Target, a DUF2170 family protein from Sphingomonas (possibly a single domain of it): MTDIWTVRSLKAALDSSAPVRAGEFTPRIVEGADPVLLVTMHHHGDLELFVNVSEAQISASVLLWPCDEQDDRAAFNEFLLKSQQLVPLSNFGIGSVDGRDYYELFGELATSSPLDTVVIELNTLAQNAIDAATDLRHAQIPAA

Starting design, a 79-residue minibinder: RRFVVRALSDDVLRVSLSGDEDGNVYLYIVPTDDGRLDFYIVTPNGRAVVILSLPADEVTEKTFRFAESVLSFLAKMHR

This is the structural model for those sequences.
Amino acid sequence: MTDIWTVRSLKAALDSSAPVRAGEFTPRIVEGADPVLLVTMHHHGDLELFVNVSEAQISASVLLWPCDEQDDRAAFNEFLLKSQQLVPLSNFGIGSVDGRDYYELFGELATSSPLDTVVIELNTLAQNAIDAATDLRHAQIPAA
Amino acid sequence: RRFVVRALSDDVLRVSLSGDEDGNVYLYIVPTDDGRLDFYIVTPNGRAVVILSLPADEVTEKTFRFAESVLSFLAKMHR
């Protein structure tokens, strides 16, 4: 497998792509020990997606809302685990930021995925995140 | 957002979003033999997931509101 992305080659390819040239979203590299892409989704409320590129996979993720907003977290987490199989191209997880747990939405692609597949994932993840925030953030799972 | 409720039998309800009459995603509310209500979602490809199951006497208006929120969420993803 000789044609896999790096963070830098994916950034360059996205910059030349029709959606980026049309202003639909903007990738930038956030430098560090493990550089990542930060993708601002201009057609999805300027939502910021974090894109990690390793030899094994491209991982795109977005923070949703703090887990502590749910009164019955255990029940809500079980509901997410059961139902996420019905969510196309996205899965629910929990990430920690500054010692606080957030629900997150993420997707994973082979690092050799065609650029068009990466663009579909970014758009789908952003739309699914907006829909989750709209419909699920304030929906309290019934307590037993 | 509006929901359309259809009784499929004396005991079984099917719920969908208004304006989605061709039915991409349905919520079914079904009693079990042991006195529970199962709430499950079915997608167009025939996949089904139980999203809630609880004793019928513990079902409240909040139960239905949660199930409707889930239906709204999942229906958007399959249009």
């Amino acid at each position: 497998m000789t044609d896999i992305w790096t963070v830098r080659s994916l950034k360059a390819a996205l910059d030349s792509s029709a959606p980026v040239r049309a202003g639909e979203f903007t990738p930038r590299i956030v430098e560090g020990a493990d550089p990542v892409l930060l993708v601002t989704m201009h057609h999805h409320g300027d939502l910021e997606l974090f894109v990690n590129v390793s030899e094994a996979q491209i991982s795109a993720s977005v923070l949703l809302w703090p887990c502590d907003e749910q009164d019955d977290r255990a029940a809500f987490n079980e509901f997410l685990l059961k139902s996420q199989q019905l969510v196309p191209l996205s899965n629910f997880g929990i990430g920690s930021v500054d010692g606080r747990d957030y629900y997150e939405l993420f997707g994973e692609l082979a690092t050799s995925s065609p650029l068009d597949t990466v663009v579909i994932e970014l758009n789908t993840l952003a739309q699914n995140a907006i829909d989750a925030a709209t419909d699920l953030r304030h929906a309290q799972i019934p307590a037993a | 957002r509006r929901f359309v409720v259809r009784a499929l039998s004396d005991d079984v309800l099917r719920v969908s979003l208004s304006g989605d009459e061709d039915g991409n995603v349905y919520l079914y509310i079904v009693p079990t033999d042991d006195g529970r209500l199962d709430f499950y979602i079915v997608t167009p490809n025939g996949r089904a997931v139980v999203i809630l199951s609880l004793p019928a006497d513990e079902v409240t208006e909040k139960t239905f509101r949660f199930a409707e929120s889930v239906l709204s969420f999942l229906a958007k993803m399959h249009r």

The binder laid a helix and an adjoining strand against a largely helical site. On the target, Phe76 and Phe79 formed a hydrophobic patch with Ile141 and Pro142 of the C-terminal loop. Further along lay Leu86, Val87, Pro88, Phe92, Ala132 and Leu136, bordered by the acidic Asp131 and Asp135. All structures and binding outcomes here were computed, and none was measured.

Each candidate changed the parent sequence, the best design up to that point, and was compared with it. The changes came in pairs, so neither could be judged alone.

## Candidate 1

F66M/L74V was predicted to fall far behind the parent sequence. On the binder helix, Phe66 had spanned target Phe76, Phe79 and the loop from Ala139 to Pro142; methionine kept only the phenylalanines and Ile141. Binder Val74 still met target Leu86, but the neighbouring strand lost contacts. A flexible chain probably covered this broad patch less well than a ring.

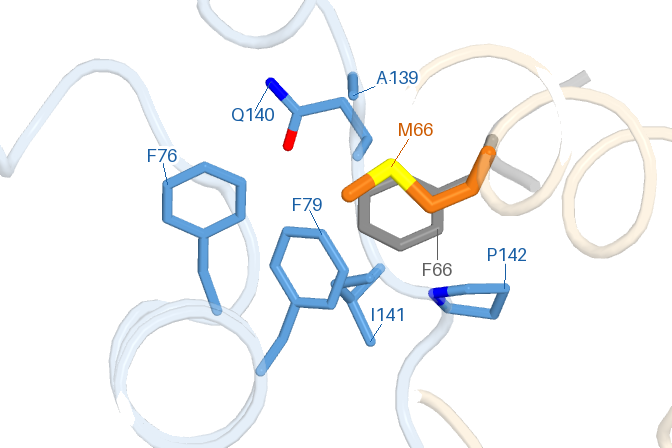
F66M beside target Phe76, Phe79 and Ala139 to Pro142, with the old side chain gray, the new one orange and the target blue. Here and below, any dashes link polar atoms that lie close in one sampled model; the text follows the consensus of the predictions, so the two can differ.

## Candidate 2

The F73L/L74M change was modelled as neutral for binding. On the binder helix, Leu73 lost the ring's reach to target Val87 and Phe92, while Met74 added Val87 to its Leu86 contact. One side chain may have made up for the other.

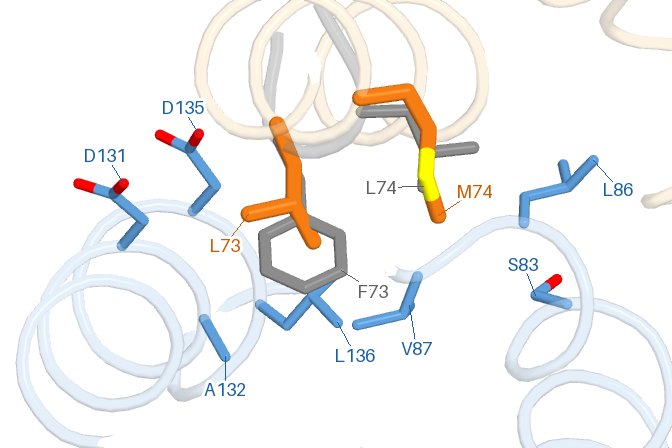
F73L/L74M near target Leu86, Val87, Asp131, Ala132, Asp135 and Leu136.

## Candidate 3

With F66L/M77A, the binder was expected to bind less readily. Its Leu66 held target Phe79, Ile141 and Pro142 but gave up Phe76, Ala139 and Gln140. Near the end of the binder helix, Ala77 retained target Pro88 and lost Val87 and Asn128. Both changes removed hydrophobic bulk, a plausible cause of the decline.

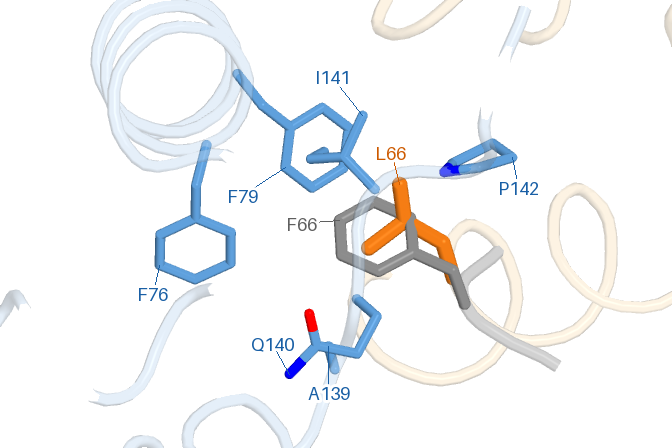
F66L against target Phe76, Phe79 and Ala139 to Pro142.

## Candidate 4

In terms of predicted binding, V49F/M77F was a step backward. Binder Phe77 met the same target residues as methionine had. On the binder strand, Phe49 lost target Lys82, while Ile41 came off target Leu86 and Arg47 loosened its hold on target Gln85. The added bulk may have disturbed the strand's fit.

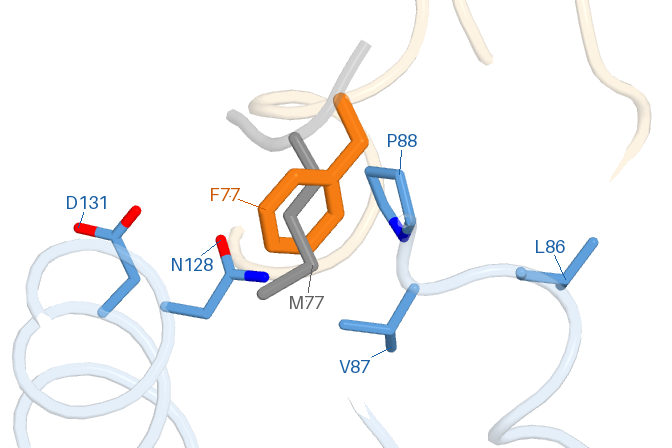
M77F near target Val87, Pro88 and Asn128.

## Candidate 5

On this prediction, R47H/F73I made binding weaker. The binder strand's His47 still hydrogen-bonded to target Gln85 but lost arginine's packing and backbone bond there. Binder Ile73 touched only target Asp131 and Ala132, surrendering Val87, Phe92, Asp135 and Leu136. The short, branched side chain apparently filled this pocket poorly.

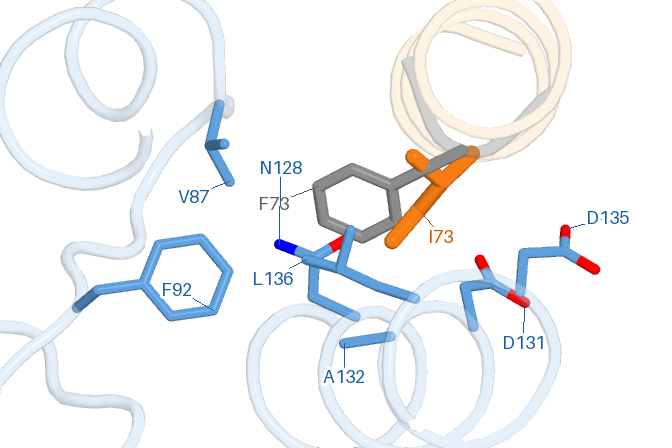
F73I among target Val87, Phe92, Asp131, Ala132, Asp135 and Leu136.

## Candidate 6

For V50Q/S72Y, computed binding held steady. Position 50, on the binder strand, only grazed target Lys82 before and after. On the helix, Tyr72 traded serine's hydrogen bond with target Asp135 for packing, and binder Phe73 lost its backbone bond to that aspartate. New salt bridges from binder Arg1 and Lys76 to the target's aspartates may have compensated.

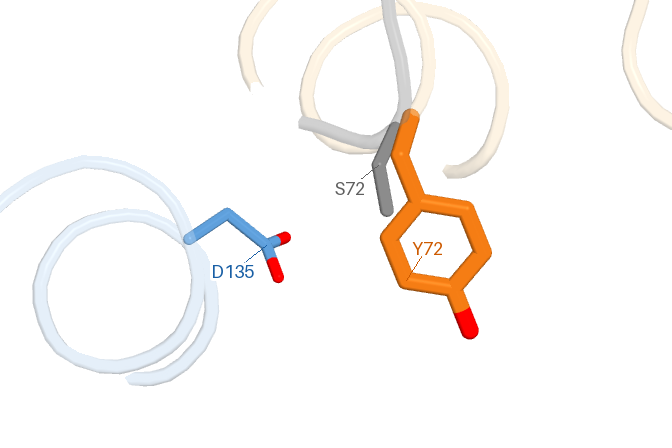
S72Y beside target Asp135.

## Candidate 7

I41L/K62H came out level with the parent sequence in the prediction. On the binder helix, Lys62 had hardly reached target Pro142; histidine packed against it and Gln140, and hydrogen-bonded to the Gln140 backbone. In the binder sheet, however, Leu41 nearly lost isoleucine's contact with target Leu86. Gain and loss may have cancelled.

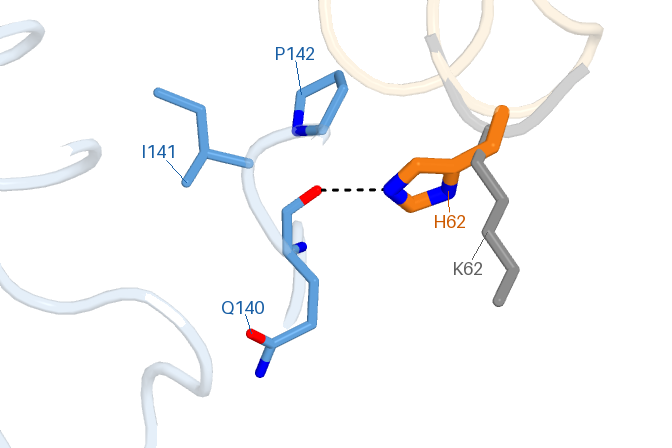
K62H beside target Gln140, Ile141 and Pro142.

## Candidate 8

The R47G/I51F change was predicted to be neutral. Glycine removed the binder's hydrogen bonds from position 47 to target Gln85, while Phe51, on the same strand, lay against target Phe79 as isoleucine had. Either those polar contacts were worth little, or the larger ring offset their loss.

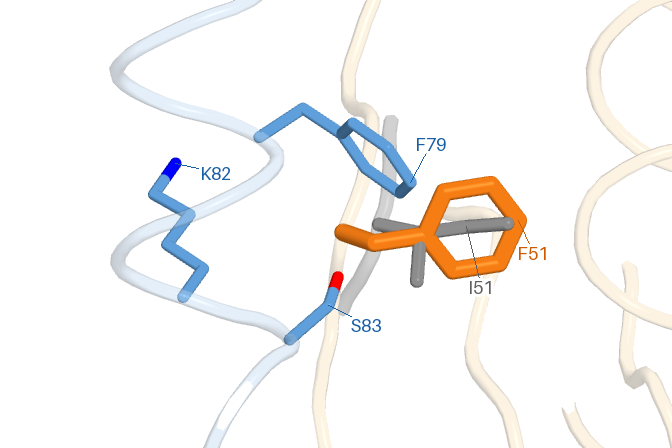
I51F near target Phe79, Lys82 and Ser83.

## Candidate 9

With L54Y/H78Y, the binder was expected to bind more readily, and this became the parent sequence. Leu54, on the binder strand, had made no consistent target contact; tyrosine hydrogen-bonded to the backbone of target Pro142. At the end of the binder helix, Tyr78 preserved histidine's bond to the target Leu86 backbone and its packing on Pro88. The new anchor on the loop was a plausible source of the gain, though the larger ring at 78 could also have helped.

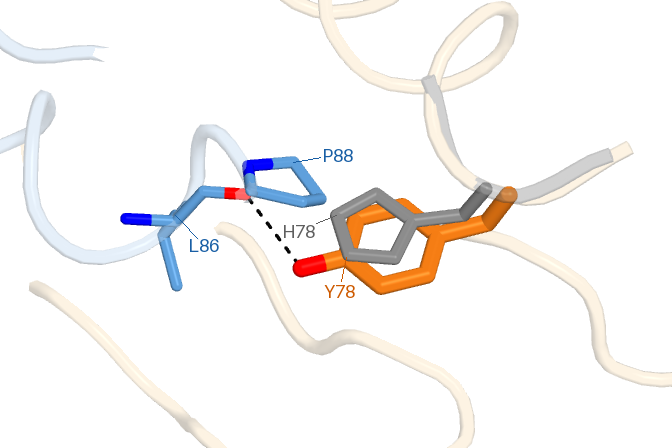
H78Y beside target Leu86 and Pro88.

## Candidate 10

In terms of predicted binding, V50E/S72R was an improvement, and it was carried forward as the parent sequence. Binder Glu50, like valine, only brushed target Lys82. Binder Arg72 packed against target Asp135 in place of serine's hydrogen bond, and binder Phe73 lost its backbone bond there. These contacts did not explain the gain. Each new charge sat near an opposite one on the target, so longer-range attraction may have contributed, although neither formed a salt bridge.

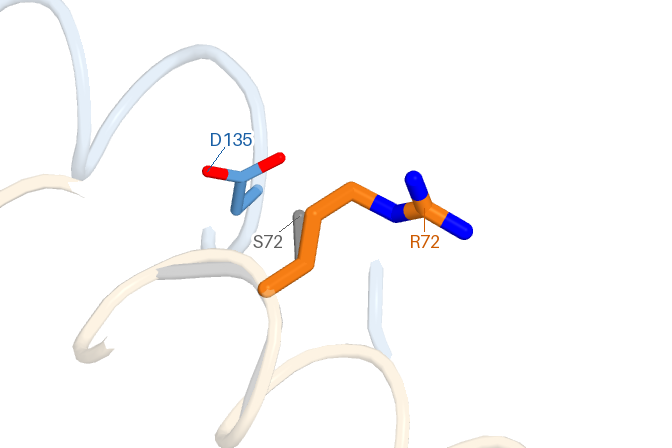
S72R beside target Asp135.

## Candidate 11

On this prediction, E50D/F73L weakened binding. Binder Asp50 did form a salt bridge with target Lys82, but Leu73 lost target Val87, Phe92 and Asp135. Unlike candidate 2, this design had no methionine at 74 to pick up Val87, which might explain why leucine fared worse here.

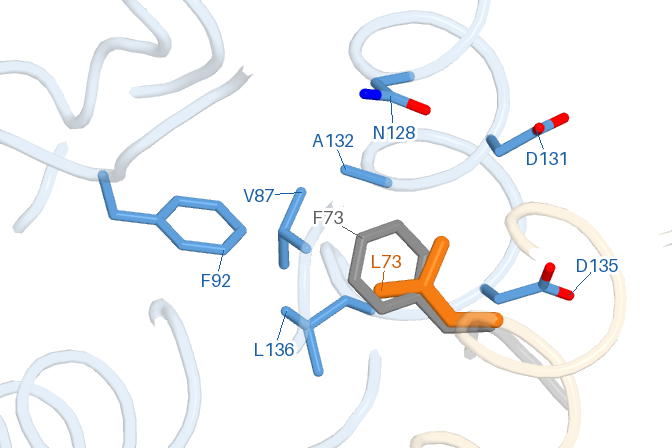
F73L among target Val87, Phe92, Asp131, Ala132, Asp135 and Leu136.

## Candidate 12

For V4I/L74F, modelled binding was about the same. Position 4, on the binder's first strand, had no lasting target contact either way. Binder Phe74 kept target Leu86 and added Ser83 and Val87. There was evidently room for a ring, but the wider contact brought no clear benefit.

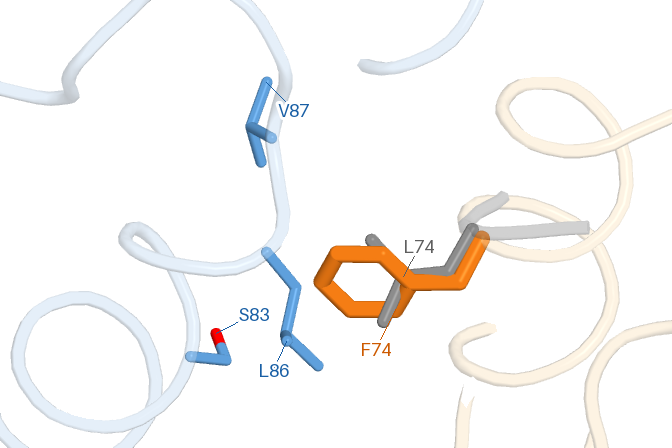
L74F against target Ser83, Leu86 and Val87.

## Candidate 13

V49A/L74F was predicted to stay level with the parent sequence. Binder Phe74 again spread over target Ser83, Leu86 and Val87, while Ala49 kept Leu86 and lost Gln85. Binder Arg72 also came off target Asp135. A small side chain at 49 seemed tolerable, at least alongside the larger one at 74.

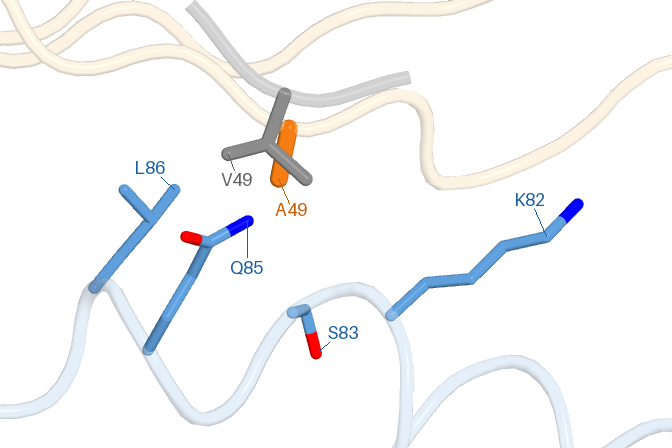
V49A near target Lys82, Gln85 and Leu86.

## Candidate 14

The V49I/F73E change was computed to hurt binding badly. Binder Ile49 kept valine's contacts with target Gln85 and Leu86, whereas Glu73 retained only Ala132 and Leu136. A carboxylate in a hydrophobic pocket bordered by the target's aspartates probably suffered both desolvation and repulsion.

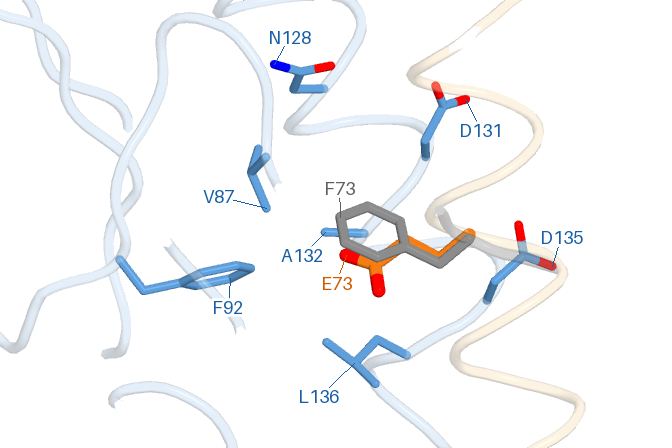
F73E among target Val87, Phe92, Asp131, Ala132, Asp135 and Leu136.

## Candidate 15

With V70I/F73A, the binder was expected to bind far less readily. Its helix still met target Phe79 through Ile70, but Ala73 reached only Leu136. Binder Met77 also lost target Pro88, and Tyr78 its bond to the target Leu86 backbone. Emptying the pocket may have loosened this whole end of the helix.

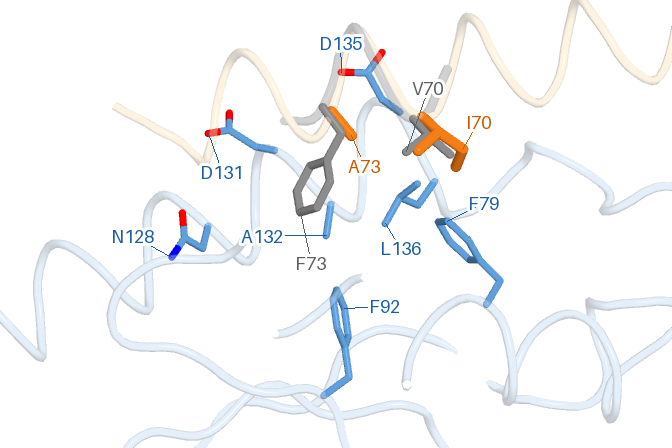
V70I/F73A near target Phe79, Phe92, Ala132, Asp135 and Leu136.

## Candidate 16

In terms of predicted binding, L52K/F73M was a large step backward. Binder Met73, like leucine in candidate 11, missed target Val87, Phe92 and Asp135. On the binder strand, Lys52 still touched target Ile141, but binder Tyr54 lost its bond to target Pro142 and Thr63 its packing there. A charge beside this hydrophobic loop may have compounded the loss of the ring.

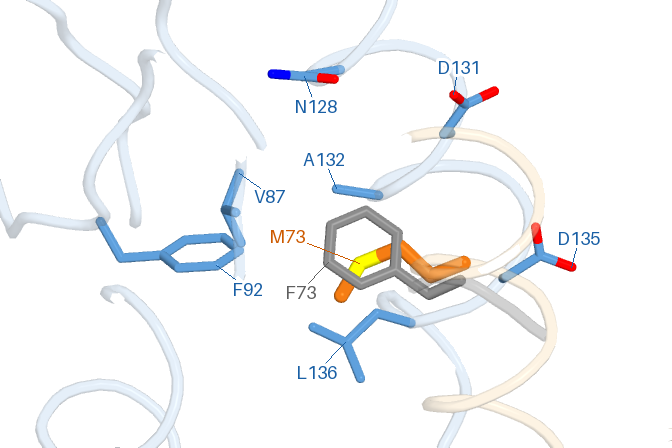
F73M among target Val87, Phe92, Asp131, Ala132, Asp135 and Leu136.

## The final design

The best design was candidate 10, which carried V50E/L54Y/S72R/H78Y and was predicted to bind far better than the start, with a confidently modelled interface.

Final sequence: RRFVVRALSDDVLRVSLSGDEDGNVYLYIVPTDDGRLDFYIVTPNGRAVEILSYPADEVTEKTFRFAESVLRFLAKMYR

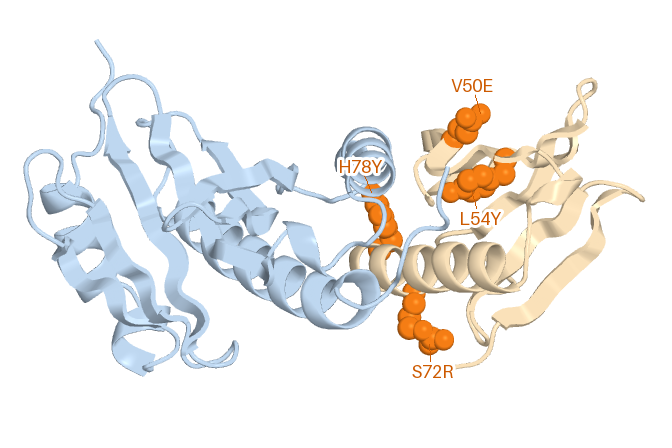
The final complex, with the target pale blue, the binder pale orange and the side chains that differ from the start as orange spheres.

The predictions favored two aromatic anchors on the binder helix: Phe66 across target Phe76, Phe79 and the C-terminal loop, and Phe73 in the pocket lined by target Val87, Phe92, Ala132 and Leu136. Neither was changed alone, but every candidate replacing one fell behind, except when Leu73 came with Met74. Around them, the favored binder kept Met77 against target Val87 and Pro88, and a sizeable hydrophobic residue at 74 on target Leu86, where leucine, methionine and phenylalanine were all tolerated.

At the edges, the predictions favored the binder's Tyr54 and Tyr78 as a pair, each bonded to the target backbone, and Glu50 with Arg72, near target Lys82 and Asp135 respectively. Binder Arg47 appeared replaceable, and extra contacts or a new salt bridge did not guarantee a gain. The changes to avoid, on these predictions, were loss of either anchor ring, especially for a tiny or acidic residue at 73, and, less certainly, a charge at 52 or the pairing of phenylalanines at 49 and 77.